The target is an AraC family transcriptional regulator from Cohnella.

Target sequence: MQQHYAESLTVSALASRFHFSPDYLTRLMKQTTGLAPSVLIAQYRMNKAKHLLVHTNDAIQQISRETGYPDIAVFSRTFKKHTGQSPTLYRQEQWGGGARLREKKPK

Starting binder sequence: NLPSKKEIKEIEKKIKILEKQAEKNAEFNPEIRKILKKIIKRIKKKAKKNPKRAKQLIHLFGFVLFINQ

The predicted pose of the binder on its target:
Amino acid sequence: MQQHYAESLTVSALASRFHFSPDYLTRLMKQTTGLAPSVLIAQYRMNKAKHLLVHTNDAIQQISRETGYPDIAVFSRTFKKHTGQSPTLYRQEQWGGGARLREKKPK
Amino acid sequence: NLPSKKEIKEIEKKIKILEKQAEKNAEFNPEIRKILKKIIKRIKKKAKKNPKRAKQLIHLFGFVLFINQ
């Protein structure tokens, strides 16, 4: 069985794409912005996860994989750190609050 | 290694393009807009004195823009 490789959003893969060694990208970004590249990648992944949680019925484990977290425990901790809520609770609060039909436009 | 006038002009032209790209992205990501603007400010500081560093910062801008598409 061939596994489908999702594009890696790691510091190493992105550094190579933009013609940096990973160490140099990290140093340059910290010097310039005060942030490590991993902080921005995590924020991007978490914003994508929020969208998927609200606008799809995808399982939490599937969203974890689609946002670049093969380990759902790491995903859940990181998501809670970013938003203050577990992925399950975040989805429940966005959907729960009454008998509400889901949107008819999937995203 | 003193930079040529041509090299400096090319960096300054690129800065204008990066400013437009940062404003376009800011419609959806205000925190990213701040980061992109900070990089542009640094590029402007380095453009005449250290164009190699300015070019590296242009690549950094590209990295930040890419992960926020």

All structures and binding effects described here are inferred by computation, and none has been observed experimentally.

The first design carries p.Leu57Phe and p.Ile67Thr in the binder's third helix and is predicted to bind much more weakly than the starting reference. Originally, Leu57 rests against target Leu28 and Thr32, and Ile67 against target Leu40. The mutant has no reliable docking position, so its contacts cannot be read. A crowding ring or a small polar residue facing leucine could be responsible.

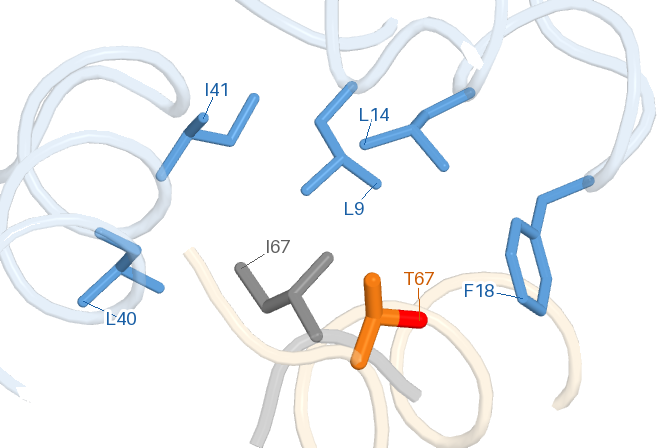
The p.Ile67Thr variant laid onto the earlier design's pose near target Leu14, Phe18 and Leu40, with the old side chain gray, the new one orange and target residues blue. The close-ups each come from a single predicted structure, whose polar contacts are dashed; the text follows the consensus of the predictions, so the two can differ.

With p.His59Arg and p.Gly62Tyr in the same helix, the binder is predicted to bind more tightly. Arg59 keeps histidine's contact with target Phe20, in a loop, and adds a hydrogen bond to the backbone of target Phe18. Tyr62, like the glycine, only grazes Phe18. Arginine's long reach to a backbone acceptor is the likelier explanation, though the mutations are not separated. This design becomes the reference.

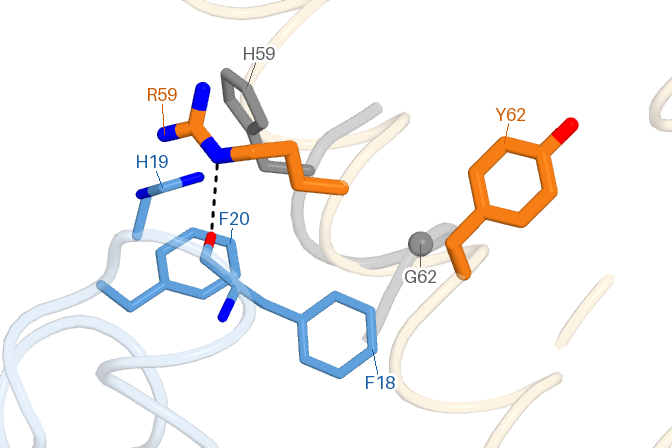
The p.His59Arg and p.Gly62Tyr mutations beside target Phe18, His19 and Phe20.

Combining p.Gln56Val and p.Phe63Gln, also in helix 3, gives a design predicted to bind far more weakly, with no dependable placement on the target. In the reference, Gln56 hydrogen-bonds to target Tyr24, and Phe63 fills a hydrophobic patch formed by target Leu14, Phe18, Leu25, Met29 and Pro37. Valine cannot supply that side-chain bond, and burying glutamine's amide among nonpolar groups is probably costly.

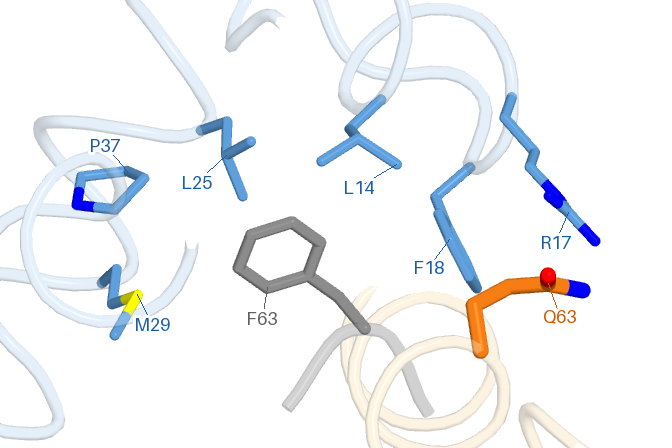
The p.Phe63Gln variant laid onto the earlier design's pose among target Leu14, Phe18, Leu25 and Met29.

The helix 3 pair p.Leu60Val and p.Ile67Trp is likewise predicted to bind much more weakly, and its position is uncertain. The reference's Leu60 nestles against Leu28, Met29 and Thr32 of a target helix, while Ile67 meets target Leu14, Leu40 and Tyr44. Valine may be too short for the first site, or tryptophan too bulky for the second.

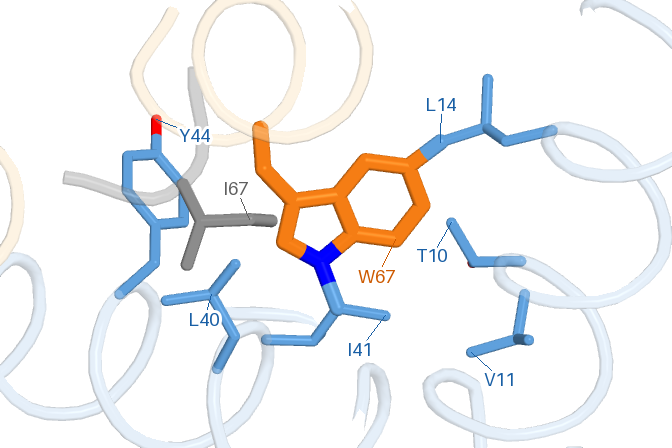
The p.Ile67Trp mutation near target Leu14, Leu40 and Tyr44.

A design with p.Arg59His and p.Leu60Ile is predicted to bind far more weakly and finds no convincing fit. The reversion removes the arginine that bonds to the target's Phe18 backbone, but the starting binder docks with histidine there. Suspicion therefore falls on isoleucine, which branches closer to the backbone than leucine and may fit poorly against target Leu28 and Met29.

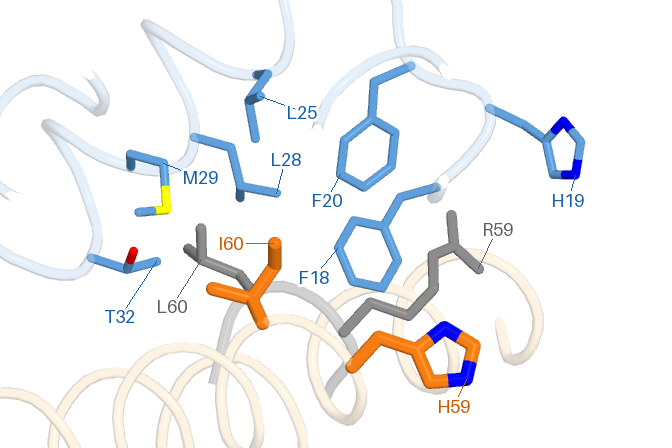
The p.Arg59His and p.Leu60Ile mutations near target Phe18, Phe20, Leu28 and Met29.

When those positions take p.Arg59Ala and p.Leu60Trp, the binder is again predicted to bind much more weakly. Ala59 touches target Phe18 but lacks arginine's hydrogen bond. Trp60 spreads across target Phe18, Leu25, Leu28 and Met29 and bonds to Thr32. The binder shifts, however: its Ile35 and Ile39 lose contacts with target Leu35 and Thr33, respectively, and its Gln56 loses the bond to Tyr24. The large ring seems to gain local contact at its neighbors' expense.

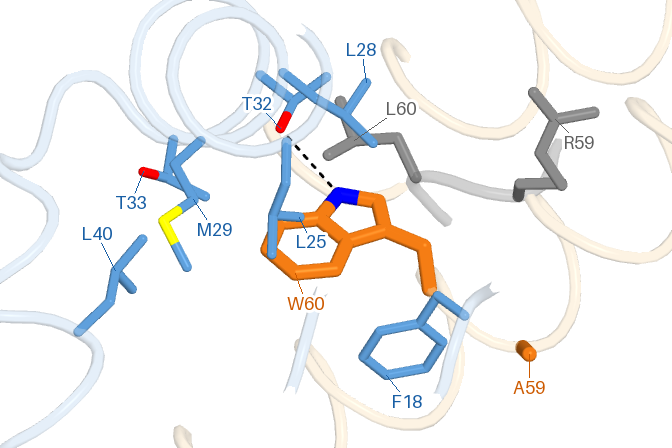
The p.Arg59Ala and p.Leu60Trp mutations with target Phe18, Leu25, Leu28, Met29 and Thr32.

Introducing p.Arg53Leu and p.Leu57Phe into helix 3 leaves predicted binding about the same, and the reference stands. Leu53 gives up arginine's hydrogen bond to target Tyr24, while Phe57 meets target Leu28 and Thr32 as leucine does. Small gains and losses occur elsewhere. Since Phe57 is tolerated here, Thr67 becomes the stronger suspect in the first design.

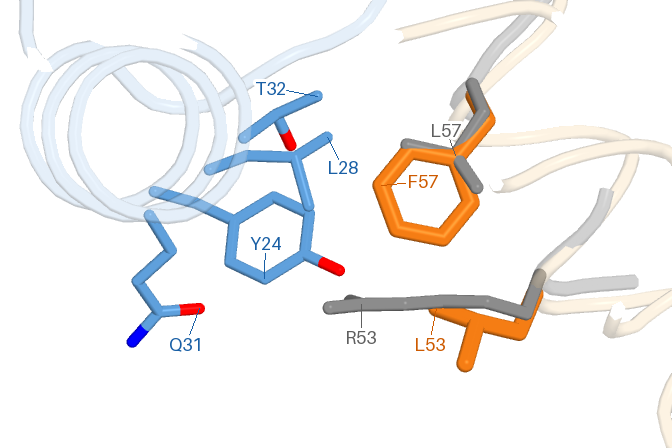
The p.Arg53Leu and p.Leu57Phe mutations beside target Tyr24, Leu28 and Thr32.

The design bearing p.Ile32Tyr in helix 2 and p.Phe63Met in helix 3 is predicted to bind more tightly. Where isoleucine only brushes target Leu40 and Gln43, Tyr32 lies against Leu40 and hydrogen-bonds to its backbone. Met63 keeps target Leu14, Phe18 and Leu25 but releases Met29 and Pro37. Binder Val64 now reaches Met29, while binder Arg59 gains a bond to the His19 backbone and the backbone of binder Phe66 bonds to target Tyr5. Flexible, nonpolar methionine may let the helix settle, although tyrosine could equally explain the gain. Both mutations enter the reference.

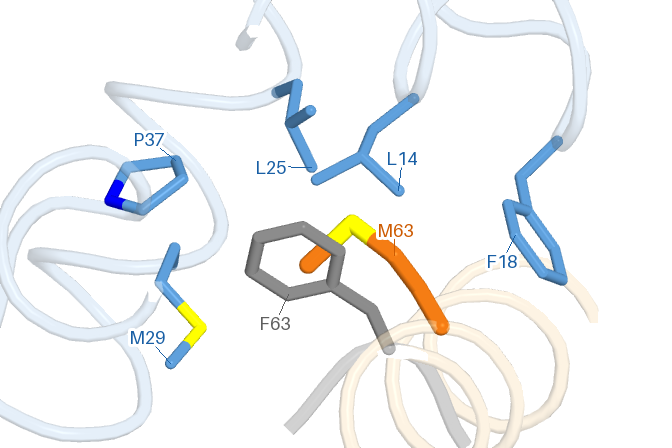
The p.Phe63Met mutation among target Leu14, Phe18, Leu25, Met29 and Pro37.

With p.Ile35Val and p.Ile39Leu in helix 2, predicted binding is essentially unchanged, and neither is kept. Val35 retains target Thr33 and trades target Leu35 for Leu40. Leu39 also retains Thr33, but both it and binder Leu60 lose touch with target Thr32. This region appears to accept modest changes in aliphatic shape.

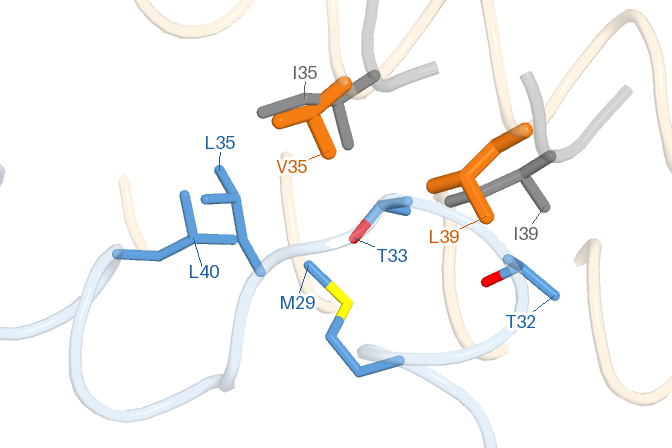
The p.Ile35Val and p.Ile39Leu mutations near target Thr32, Thr33, Leu35 and Leu40.

Pairing p.Tyr32Phe with p.Leu60Tyr yields a binder predicted to bind more weakly. Lacking the hydroxyl, Phe32 loses the bond to target Leu40 and lies against Tyr44 instead. Tyr60 adds contacts with target Phe20 and Leu25 and a bond to Thr32, yet binder Ile35 parts from target Leu35, and binder Lys38 loses its backbone bond to target Thr33. Either the missing hydroxyl or the added bulk may unseat helix 2.

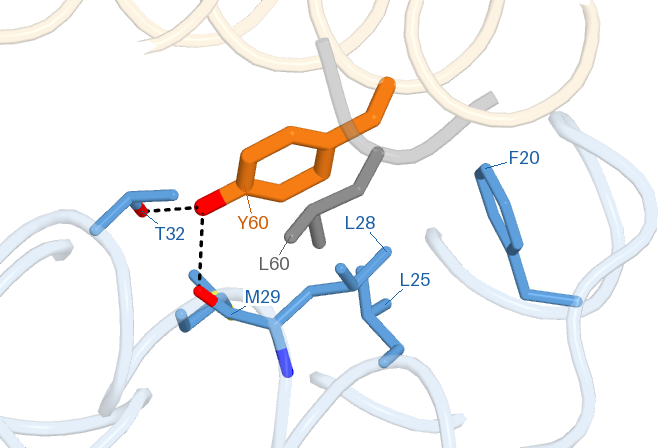
The p.Leu60Tyr mutation with target Phe20, Leu25, Leu28, Met29 and Thr32.

The helix 3 mutations p.Arg59Ile and p.Phe66Tyr make no appreciable difference to predicted binding and are set aside. Ile59 exchanges arginine's backbone bonds for nonpolar contact with target Phe18, while keeping Phe20. Tyr66 preserves the ring's contacts with target Tyr5, Leu14, Arg17 and Phe18 and adds a hydrogen bond to Arg17. Gains and losses may cancel, but arginine at 59 is evidently replaceable in this context.

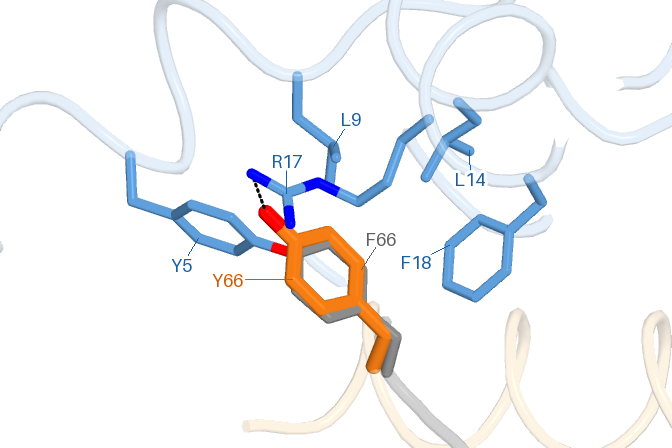
The p.Phe66Tyr mutation beside target Tyr5, Leu14, Arg17 and Phe18.

A design with p.Ile35Leu and p.Lys38Thr in helix 2 is predicted to bind about as tightly as the reference, which is retained. The new leucine keeps target Thr33 and swaps target Leu35 for Leu40. The shorter Thr38 loses lysine's contact and backbone bond with Thr33 and only skims target Thr32, suggesting that this bond is dispensable.

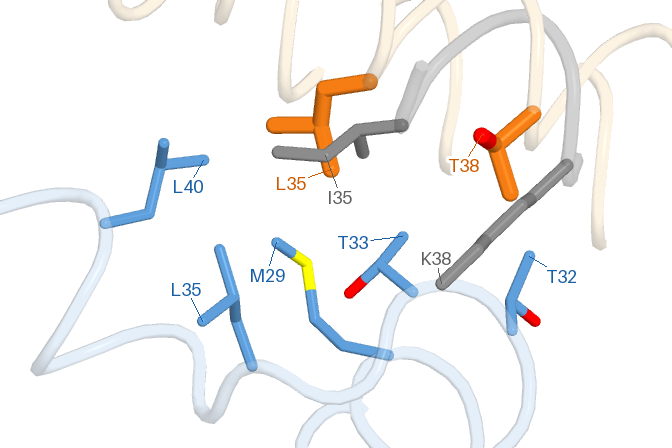
The p.Ile35Leu and p.Lys38Thr mutations near target Thr32, Thr33, Leu35 and Leu40.

Further along helix 2, p.Ile39Glu and p.Arg42Lys produce a design predicted to bind much more weakly, without a trustworthy bound arrangement. In the reference, Ile39 covers target Thr32 and Thr33, and Arg42 leans on Thr32. Lysine preserves the positive charge, whereas glutamate puts a carboxylate where isoleucine and leucine both fit. The cost of stripping water from that charge is the more plausible cause.

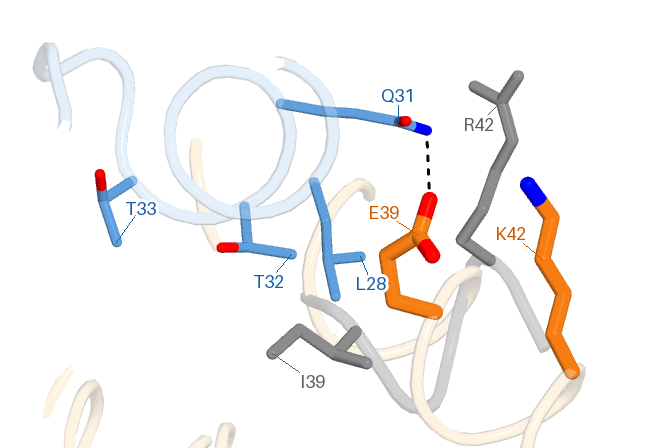
The p.Ile39Glu and p.Arg42Lys mutations beside target Thr32 and Thr33.

With p.Glu7Met in helix 1 and p.Glu31Phe in helix 2, the binder is predicted to bind more tightly. Position 7 has no lasting target contact in either form. Glu31 scarcely reaches target Gln43 and Asn47, whereas Phe31 settles against target Leu35, Leu40 and Gln43, and neighboring binder Tyr32 gains a bond to the target's Tyr44 backbone. Covering the leucines with a ring probably explains the gain, though an indirect effect of Met7 remains possible. Both are carried forward.

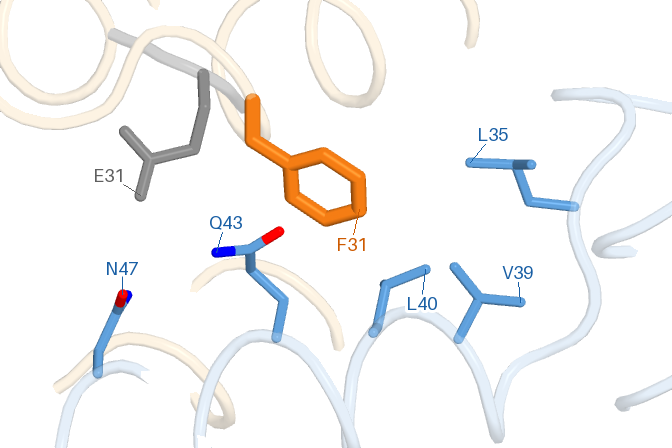
The p.Glu31Phe mutation with target Leu35, Leu40, Gln43 and Asn47.

The helix 3 combination p.Leu60Phe and p.Asn68Phe is predicted to bind far more weakly. Phe60 adds target Leu25 to leucine's contacts, and Phe68 meets target Leu40 and Gln43, where asparagine only grazes Tyr44. Meanwhile binder Tyr32 loses its Leu40 contact and its backbone bonds. Phe68 may compete for tyrosine's site, or Phe60 may push the binder out of register.

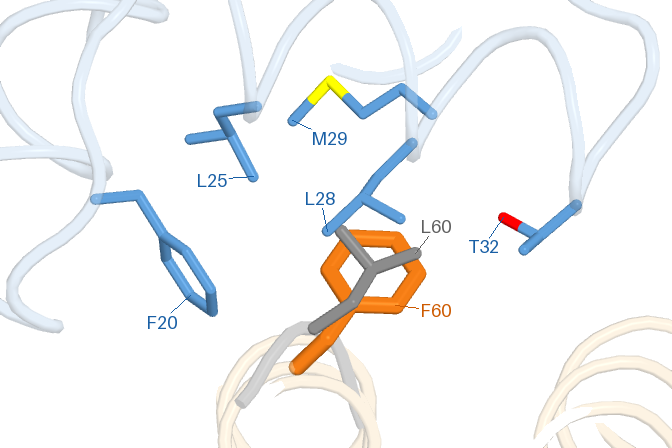
The p.Leu60Phe mutation among target Leu25, Leu28, Met29 and Thr32.

Replacing aromatic residues through p.Tyr32Arg and p.Phe66Thr gives a design predicted to bind more weakly. Arg32 keeps no stable hold where tyrosine engages target Leu40, Gln43 and Tyr44, and binder Phe31 also loses Leu40. Thr66 gives up target Tyr5 and Leu14 and just skims Arg17 and Phe18. Both sites seem to benefit from a broad ring, though their shares of the loss are unknown.

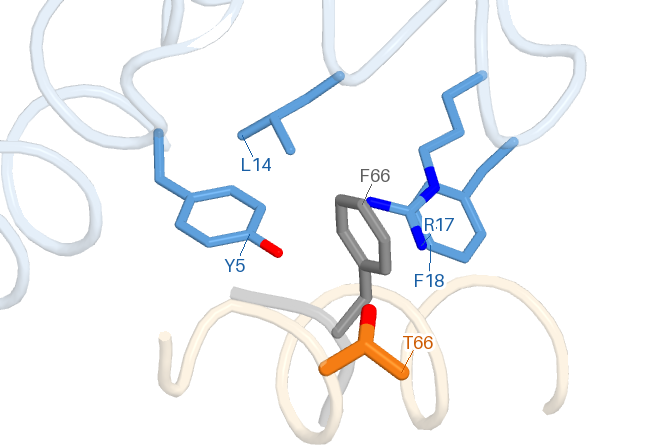
The p.Phe66Thr mutation near target Tyr5, Leu14, Arg17 and Phe18.

The design with p.Arg59Phe and p.Leu60Phe is predicted to bind much more weakly and cannot be placed with confidence. Phe59 cannot make arginine's bonds to the target's Phe18 and His19 backbone, but neither can the tolerated Ile59. A poor fit of Phe60 at target Leu28, Met29 and Thr32, perhaps worsened by the adjacent ring, is a reasonable inference.

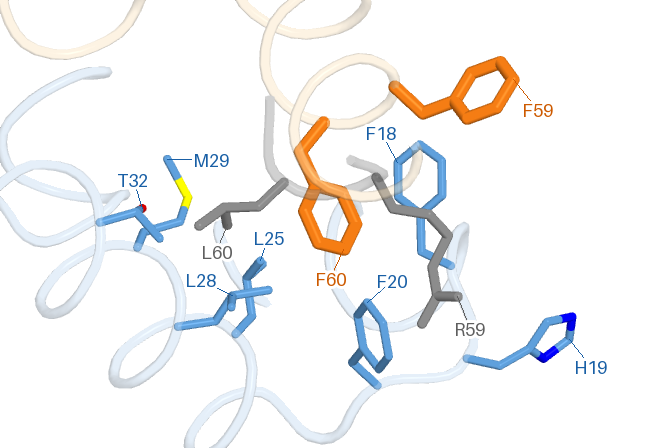
The p.Arg59Phe and p.Leu60Phe mutations near target Phe18, Phe20, Leu28 and Met29.

The best design overall carries p.Glu7Met, p.Glu31Phe, p.Ile32Tyr, p.His59Arg, p.Gly62Tyr and p.Phe63Met. It is predicted to bind far more tightly than the starting binder, through a confidently modelled interface.

Final binder sequence: NLPSKKMIKEIEKKIKILEKQAEKNAEFNPFYRKILKKIIKRIKKKAKKNPKRAKQLIRLFYMVLFINQ

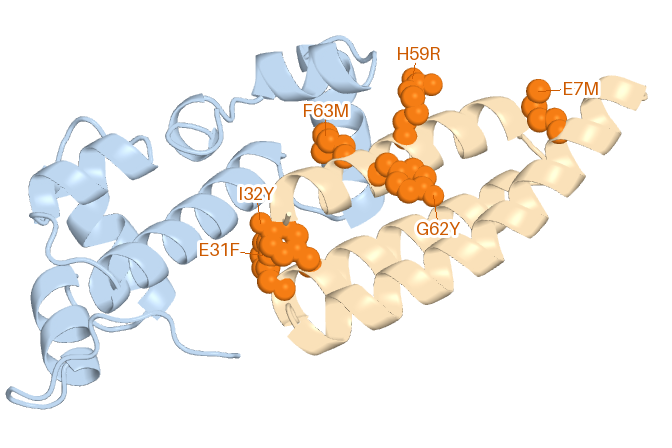
The final complex, with the target pale blue, the binder pale orange and side chains that differ from the start as orange spheres.

For this target, the predictions favor a largely nonpolar face on binder helices 2 and 3, edged with hydrogen bonds. In helix 3, they favor leucine at 60 against target Leu28, Met29 and Thr32, methionine at 63 against Leu14, Phe18 and Leu25, an aromatic ring at 66 beside Tyr5 and Arg17, and isoleucine at 67 against Leu14 and Leu40. Binder Gln56 and Arg59 supply polar contacts, although isoleucine can serve at 59, and 57 accepts leucine or phenylalanine. In helix 2, they favor Phe31 and Tyr32 around target Leu40, with tyrosine bonding to the backbone, and aliphatic residues at 35 and 39 beside target Thr33.

Because mutations come in pairs, individual preferences remain inferences. Even so, the predictions argue against charge at 39, small or polar replacements at 63, 66 and 67, and tryptophan at 67. Most consistently, they favor keeping Leu60: every design that replaces it, whether with a smaller, differently branched or aromatic residue, is predicted to bind more weakly, even when the newcomer touches more of the target.